Designing a minibinder against UPF0310 protein MAV_1800

The target is UPF0310 protein MAV_1800, from the Terrabacteria group.

Target sequence: MTNWINTVSRDHVEAGVRGRFTQANHGKPHMLRKMARGDWIVFYSPKTVYPDGEPLQAFTAIGQVADDEPYRAEMTPDFQPWRRKVDFLDCTQTPIRPLIDQLDFIEDKARWGYKFRFGVFKIDDHDLEVIRSAMTDS

Starting binder sequence: EELDEELEYMKTYYLEKGDDMLEVAYEFLRNRFTIKELKPQIDDGTIIFDFRADDGEYLVRVGEDDDRYVIELYRIIYREIQ

Every structure and effect on binding here is a computed estimate, and none has been measured.

1. The first mutant carries D43->W, R61->E and D65->T. In the parent, the best design so far, binder D43 pairs with target K115 and touches F118, binder R61 hydrogen-bonds to the target backbone at R117 and F118, and binder D65 pairs with target R33. Claim: this mutant is predicted to bind better. Agree or disagree? Result: Disagree; it is predicted to bind far worse, with no reliable placement on the target. Removing two salt bridges and the backbone bonds together is probably too much, though no single edit can be blamed.

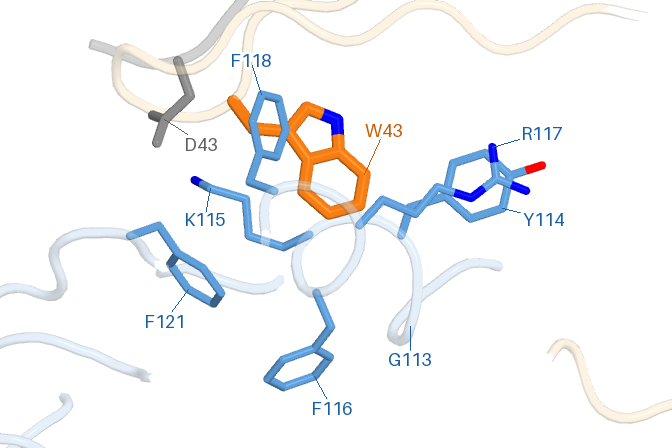
D43->W overlaid on the parent's pose near target K115, F118 and F121, with the old side chain gray, the new one orange and target residues blue. These views use one predicted model apiece and draw its polar contacts as dashes; a bond that most other predictions lack is treated as absent in the text.

2. Binder D50 lies against target R117 and forms a salt bridge with it. Would dropping D50->V from the panel mean missing a better predicted binder? Result: No, predicted binding is about the same, and the parent stays. Valine only grazes R117, so this salt bridge seems dispensable, perhaps because binder E5 also pairs with that arginine.

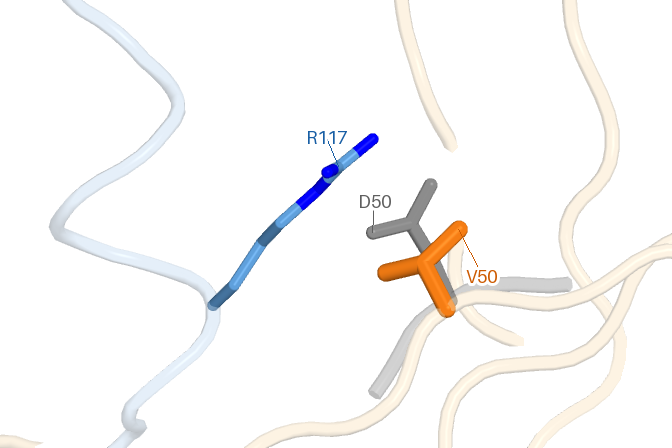
D50->V beside target R117.

3. Binder E2 pairs with target R97, R61 holds the target backbone at R117 and F118, and D65 pairs with target R33. Would E2->R, R61->A and D65->R improve the binder? Result: Probably not; it looks far worse, and no dependable complex emerges. Two new arginines would face target arginines, and alanine has no side-chain hydrogen-bond donor. Any of these could contribute.

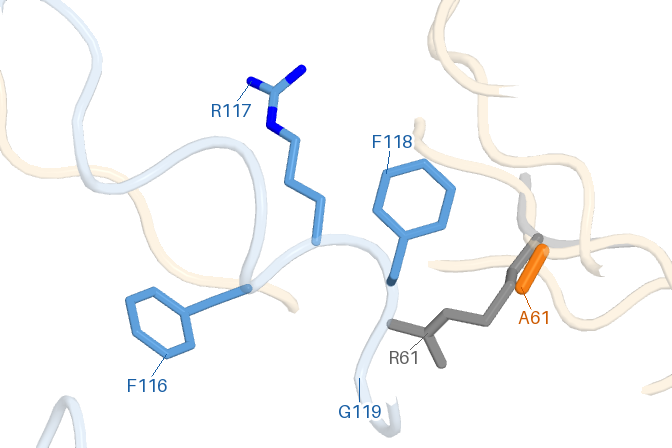
R61->A overlaid on the parent's pose near target R117, F118 and G119.

4. This mutant combines D44->N, V70->M and I76->L. Binder D44 forms a salt bridge with target K122, V70 rests on target H30, and I76 grazes target R117. Claim: it beats the parent in the model. Agree or disagree? Result: Disagree; predicted binding is worse. N44 keeps a hydrogen bond to K122, M70 reaches target K28 as well as H30, and L76 remains marginal. The lost charge pair is a plausible cause, but it is not tested alone.

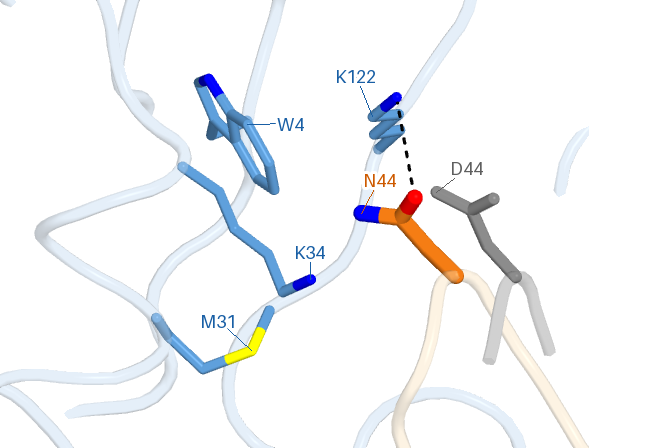
D44->N among target M31, K34 and K122.

5. Binder D43 pairs with target K115 and sits against F118. If D43->Q were left out, would a better predicted binder be missed? Result: No, predicted binding declines. Glutamine touches both residues but cannot form the salt bridge, and neighboring binder D44 trades its own bridge to target K122 for a backbone hydrogen bond. Position 43 appears to need its negative charge.

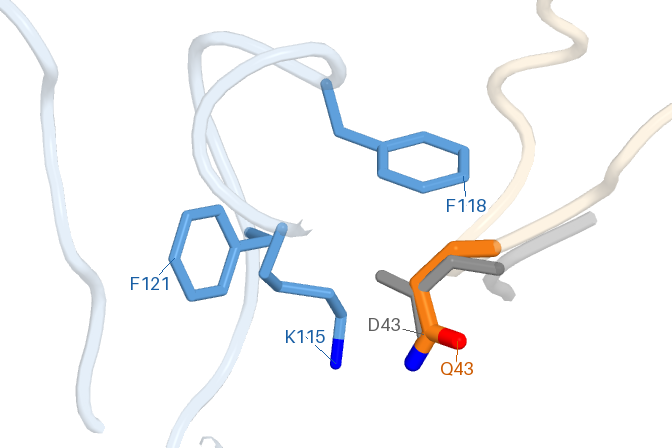
D43->Q with target K115, F118 and F121.

6. Binder T12 skims target K28, D43 pairs with target K115, and L59 lies against target R117. Would T12->Q, D43->T and L59->D help? Result: Probably not; the prediction is far worse, and the binder's placement becomes uncertain. Position 43 again loses its charge, while aspartate replaces a nonpolar contact at 59. Both may hurt, but their shares cannot be separated.

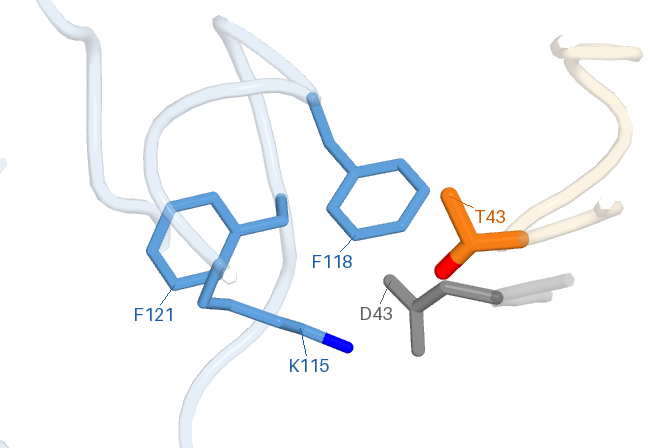
D43->T near target K115, F118 and F121.

7. Binder I42 makes only glancing contact with target F118. Claim: I42->E improves predicted binding. Agree or disagree? Result: Disagree; the two are about equal, and the parent stays. Glutamate is just as peripheral. An added acid apparently gains nothing without a partner, even on a target surface rich in lysine and arginine.

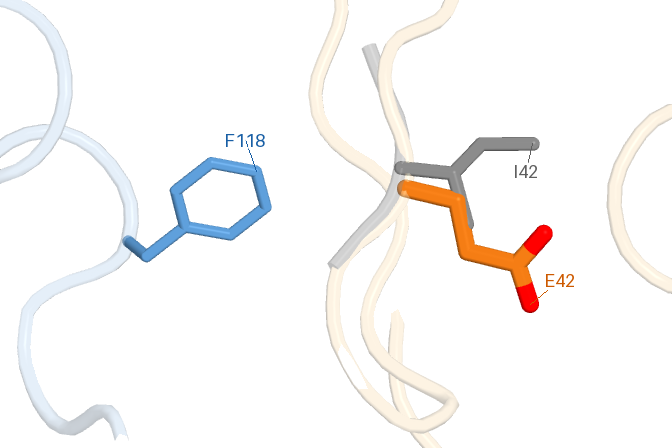
I42->E near target F118.

8. Binder L59, on the fourth strand, rests against target R117. Would skipping L59->Y mean overlooking a better predicted binder? Result: No, predicted binding falls sharply, and the mutant finds no convincing position on the target. This single edit shows that 59 is sensitive. Leucine probably fits the hydrocarbon stretch of the arginine side chain in a way that bulkier or more polar residues cannot.

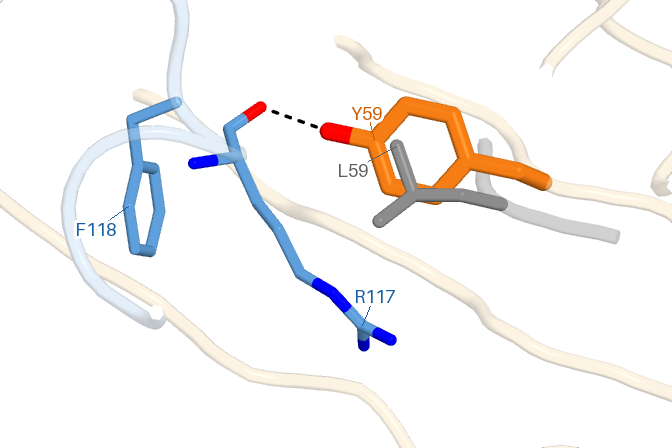
L59->Y near target R117 and F118.

9. Binder E8 brushes target Y50, D50 pairs with target R117, and R61 bonds to the target backbone at R117 and F118. Would E8->D, D50->Q and R61->K make a better binder? Result: Probably not; it looks far worse. D8 stays marginal, Q50 hydrogen-bonds to R117, and K61 still touches F118 but bonds only to the R117 backbone. Since mutant 2 tolerates losing the charge at 50, suspicion falls on 61, where arginine's branched tip can span two backbone groups more readily than lysine's amine.

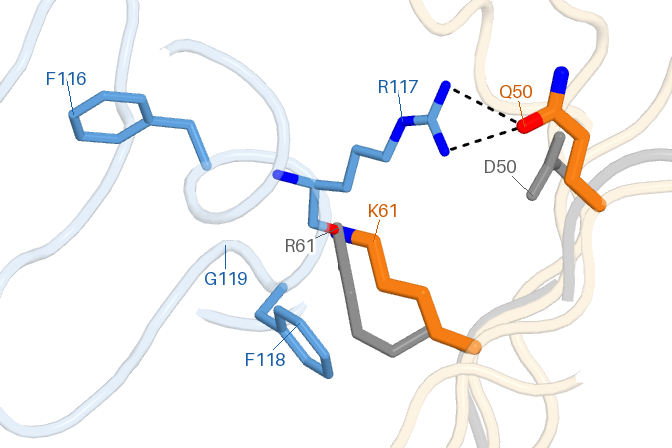
R61->K and D50->Q with target F116, R117, F118 and G119.

10. Binder D4, on the first strand, hardly reaches target P55 and Q57. Claim: D4->M gives a better predicted binder. Agree or disagree? Result: Agree, it is predicted to bind better and becomes the parent. Methionine settles against target P46, K47, P55 and Q57, and binder R79 gains a hydrogen bond to the backbone of target G53. A long, flexible, nonpolar side chain likely suits the two proline rings and the lysine stem better than a short acid.

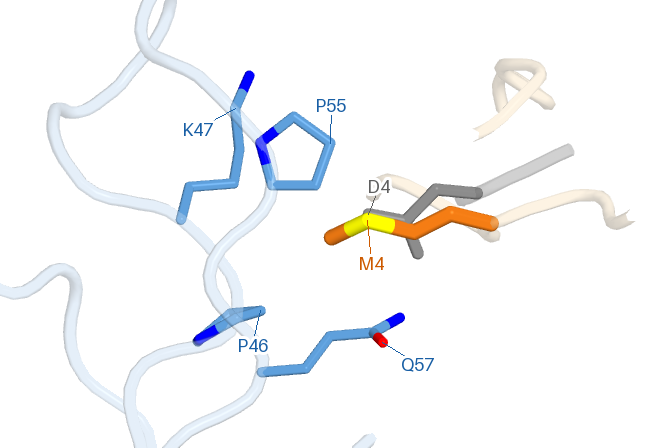
D4->M among target P46, K47, P55 and Q57.

11. In the new parent, binder Q41 hydrogen-bonds to target Y114, while D44 and D65 pair with target K122 and R33. Would discarding the mutant with Q41->Y, D44->N and D65->F forfeit a predicted gain? Result: No, it is predicted to bind worse. Y41 only skims target Y114 and F118, N44 touches K122 and makes a backbone hydrogen bond with target K34, and F65 lies against target P29 and R33. Binder R79 also loses its bond to target G53. The new contacts seem not to repay the lost polar ones.

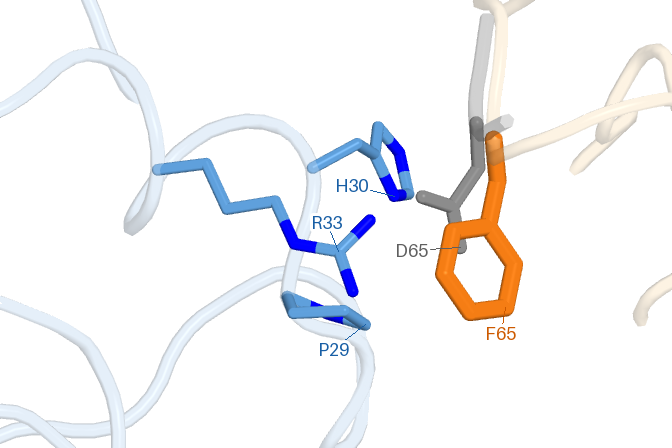
D65->F with target P29, H30 and R33.

12. Binder E5 forms a salt bridge with target R117. Would E5->S improve the binder? Result: Probably not; it looks worse. Serine still hydrogen-bonds to R117, but binder I48 and D50 stop packing against that arginine and contact target Y114 instead. Glutamate may hold R117 where these other binder residues can reach it.

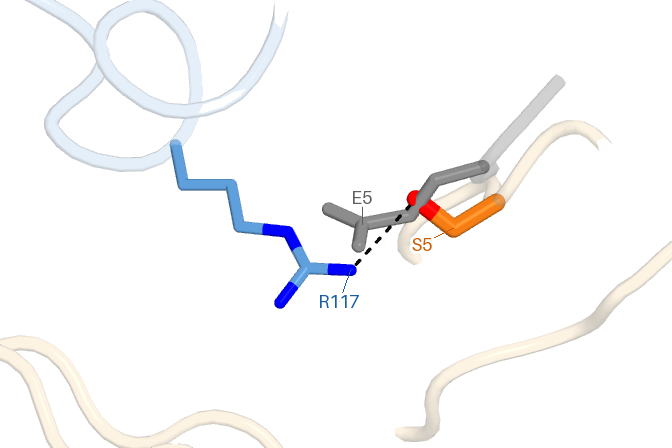
E5->S beside target R117.

13. Binder E5 pairs with target R117, and E72 hydrogen-bonds to target N25. Claim: E5->D with E72->Q strengthens predicted binding. Agree or disagree? Result: Disagree; the model has it binding worse. D5 keeps the salt bridge, and Q72 touches N25 and bonds to its backbone. Yet binder I48 and D50 again lose their packing on R117, and R79 its bond to target G53. Both shorter residues at 5 accompany the same loss at R117, suggesting that reach matters, although E72->Q may share the blame.

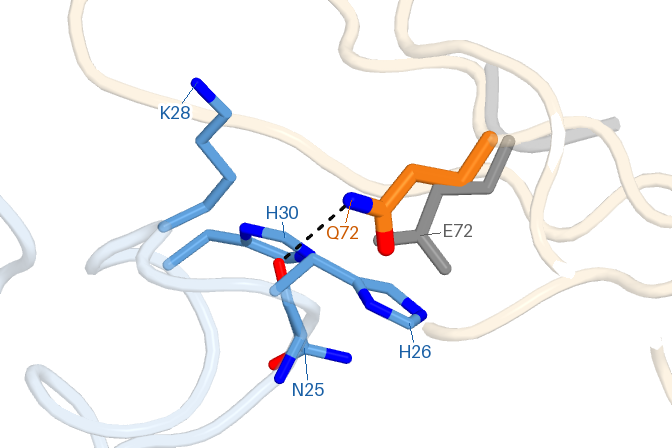
E72->Q with target N25, H26, K28 and H30.

14. Binder L59 lies against target R117, and E72 bonds to target N25. Would setting aside L59->R with E72->N mean missing a better predicted binder? Result: No, predicted binding drops steeply, with no trustworthy docked arrangement. Arginine at 59 would put bulk and like charge beside R117, consistent with the earlier sensitivity there. The shorter residue at 72 may add to the loss.

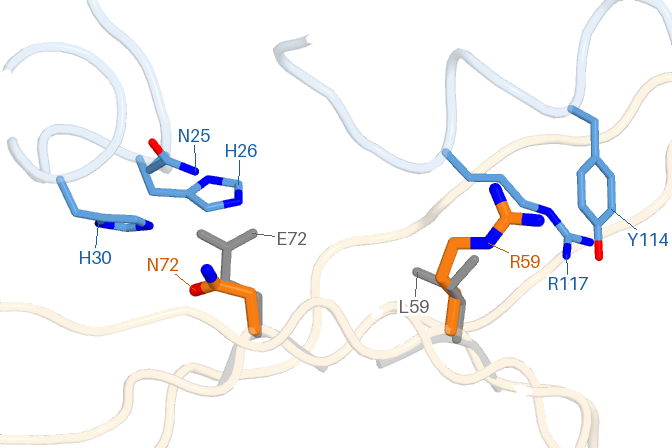
L59->R and E72->N overlaid on the parent's pose near target N25, H26 and R117.

15. Binder I48, on the third strand, contacts target R117 and F118. Would I48->L be an improvement? Result: Probably not; it looks unchanged, and the parent stays. Leucine keeps both contacts, though binder M4 slips off target Q57. Either branched nonpolar side chain seems adequate here.

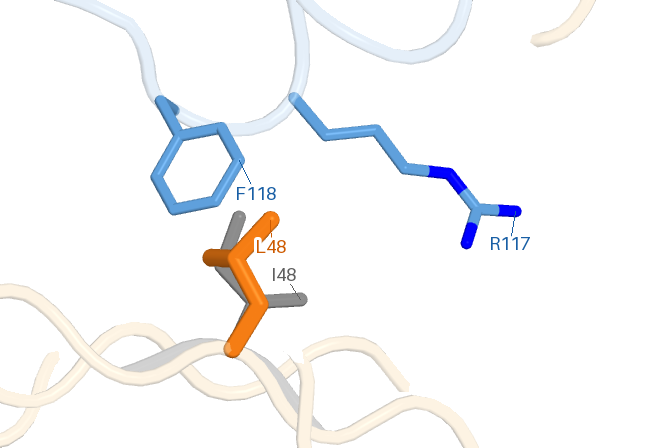
I48->L with target R117 and F118.

16. Binder I42 grazes target F118, and D66, in a loop, forms a salt bridge with target R33. Claim: I42->K with D66->R outdoes the parent in the model. Agree or disagree? Result: Agree, predicted binding improves, and both edits are carried forward. K42 remains peripheral, while R66 lies against R33 despite their like charges. Binder T12 and D43 gain packing on target K28 and K115, respectively, and R79 loses its bond to target G53. Arginines can stack, but the contacts do not clearly explain the gain or assign it to either edit.

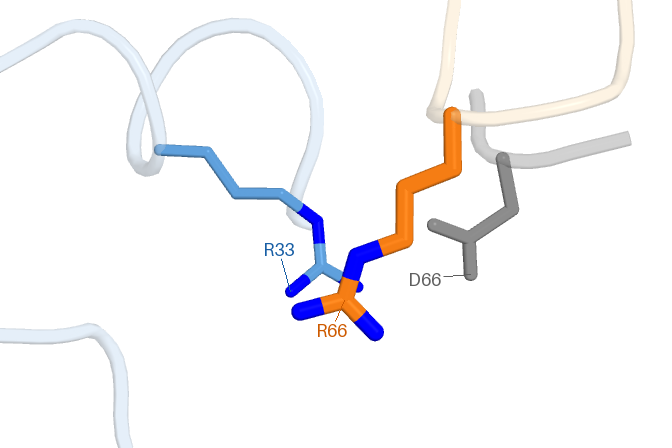
D66->R beside target R33.

17. Binder T46 rests against target F118. Would passing over T46->Q cost a better predicted binder? Result: No, it is expected to bind about the same, so the parent stays. Glutamine touches target M31 and F118 and hydrogen-bonds to the backbone of F118 and V120. The cost of stripping water from a flexible polar side chain may cancel these extra contacts.

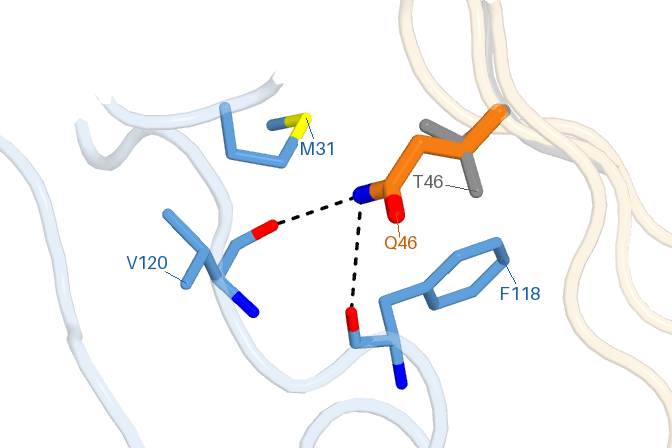
T46->Q with target M31, F118 and V120.

18. Binder D50 pairs with target R117, R79 sits near the like charge of target K47, and E80 has no lasting target contact. Would D50->V, R79->I and E80->P make the binder better? Result: Probably, yes; the prediction improves, and all three edits are kept. V50 lies against R117, I79 against K47, and P80 skims target P55. Binder Q41 and D43 lose packing on target Y114 and K115. D50->V alone was neutral in an earlier parent, so replacing repulsion with nonpolar contact at 79 is an attractive explanation, though no mutant isolates it.

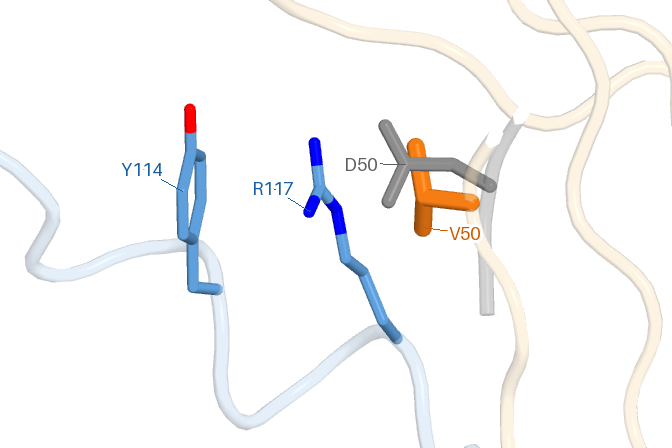
D50->V with target Y114 and R117.

The best design overall is mutant 18, which carries D4->M, I42->K, D50->V, D66->R, R79->I and E80->P. It has a confidently modelled interface and is predicted to bind far better than the starting design.

Final binder sequence: EELMEELEYMKTYYLEKGDDMLEVAYEFLRNRFTIKELKPQKDDGTIIFVFRADDGEYLVRVGEDRDRYVIELYRIIYIPIQ

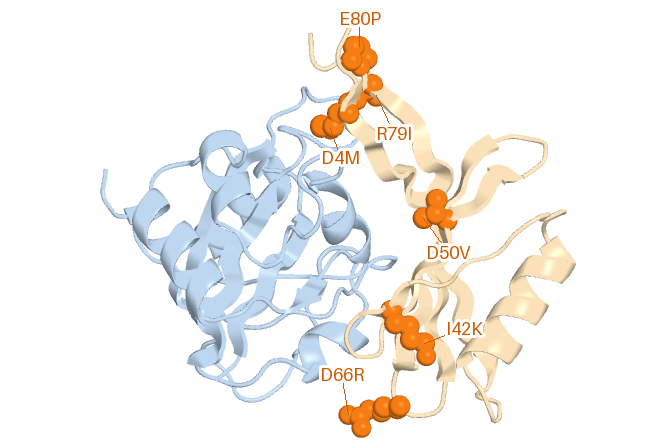
The whole final complex, with the target pale blue, the binder pale orange and side chains that differ from the start as orange spheres.

The predictions favor a binder built around target R117 and F118. It has leucine at 59, isoleucine or leucine at 48, glutamate at 5 and an acid at 43 facing target K115. Binder R61, which bonds to the target backbone, also looks worth keeping, though it is only ever changed alongside other residues. The same caveat applies to the binder acids at 2, 44, 65 and 72, which meet target R97, K122, R33 and N25, respectively.

The favored addition is nonpolar contact around target P46, K47 and P55, most clearly from methionine at binder position 4 and possibly from isoleucine at 79. Binder positions 42, 46 and 50 tolerate some variation, and 66 need not be acidic. The predictions argue against bulky or charged residues at 59, shortening the side chain at 5, neutralizing 43, or giving up several salt bridges at once.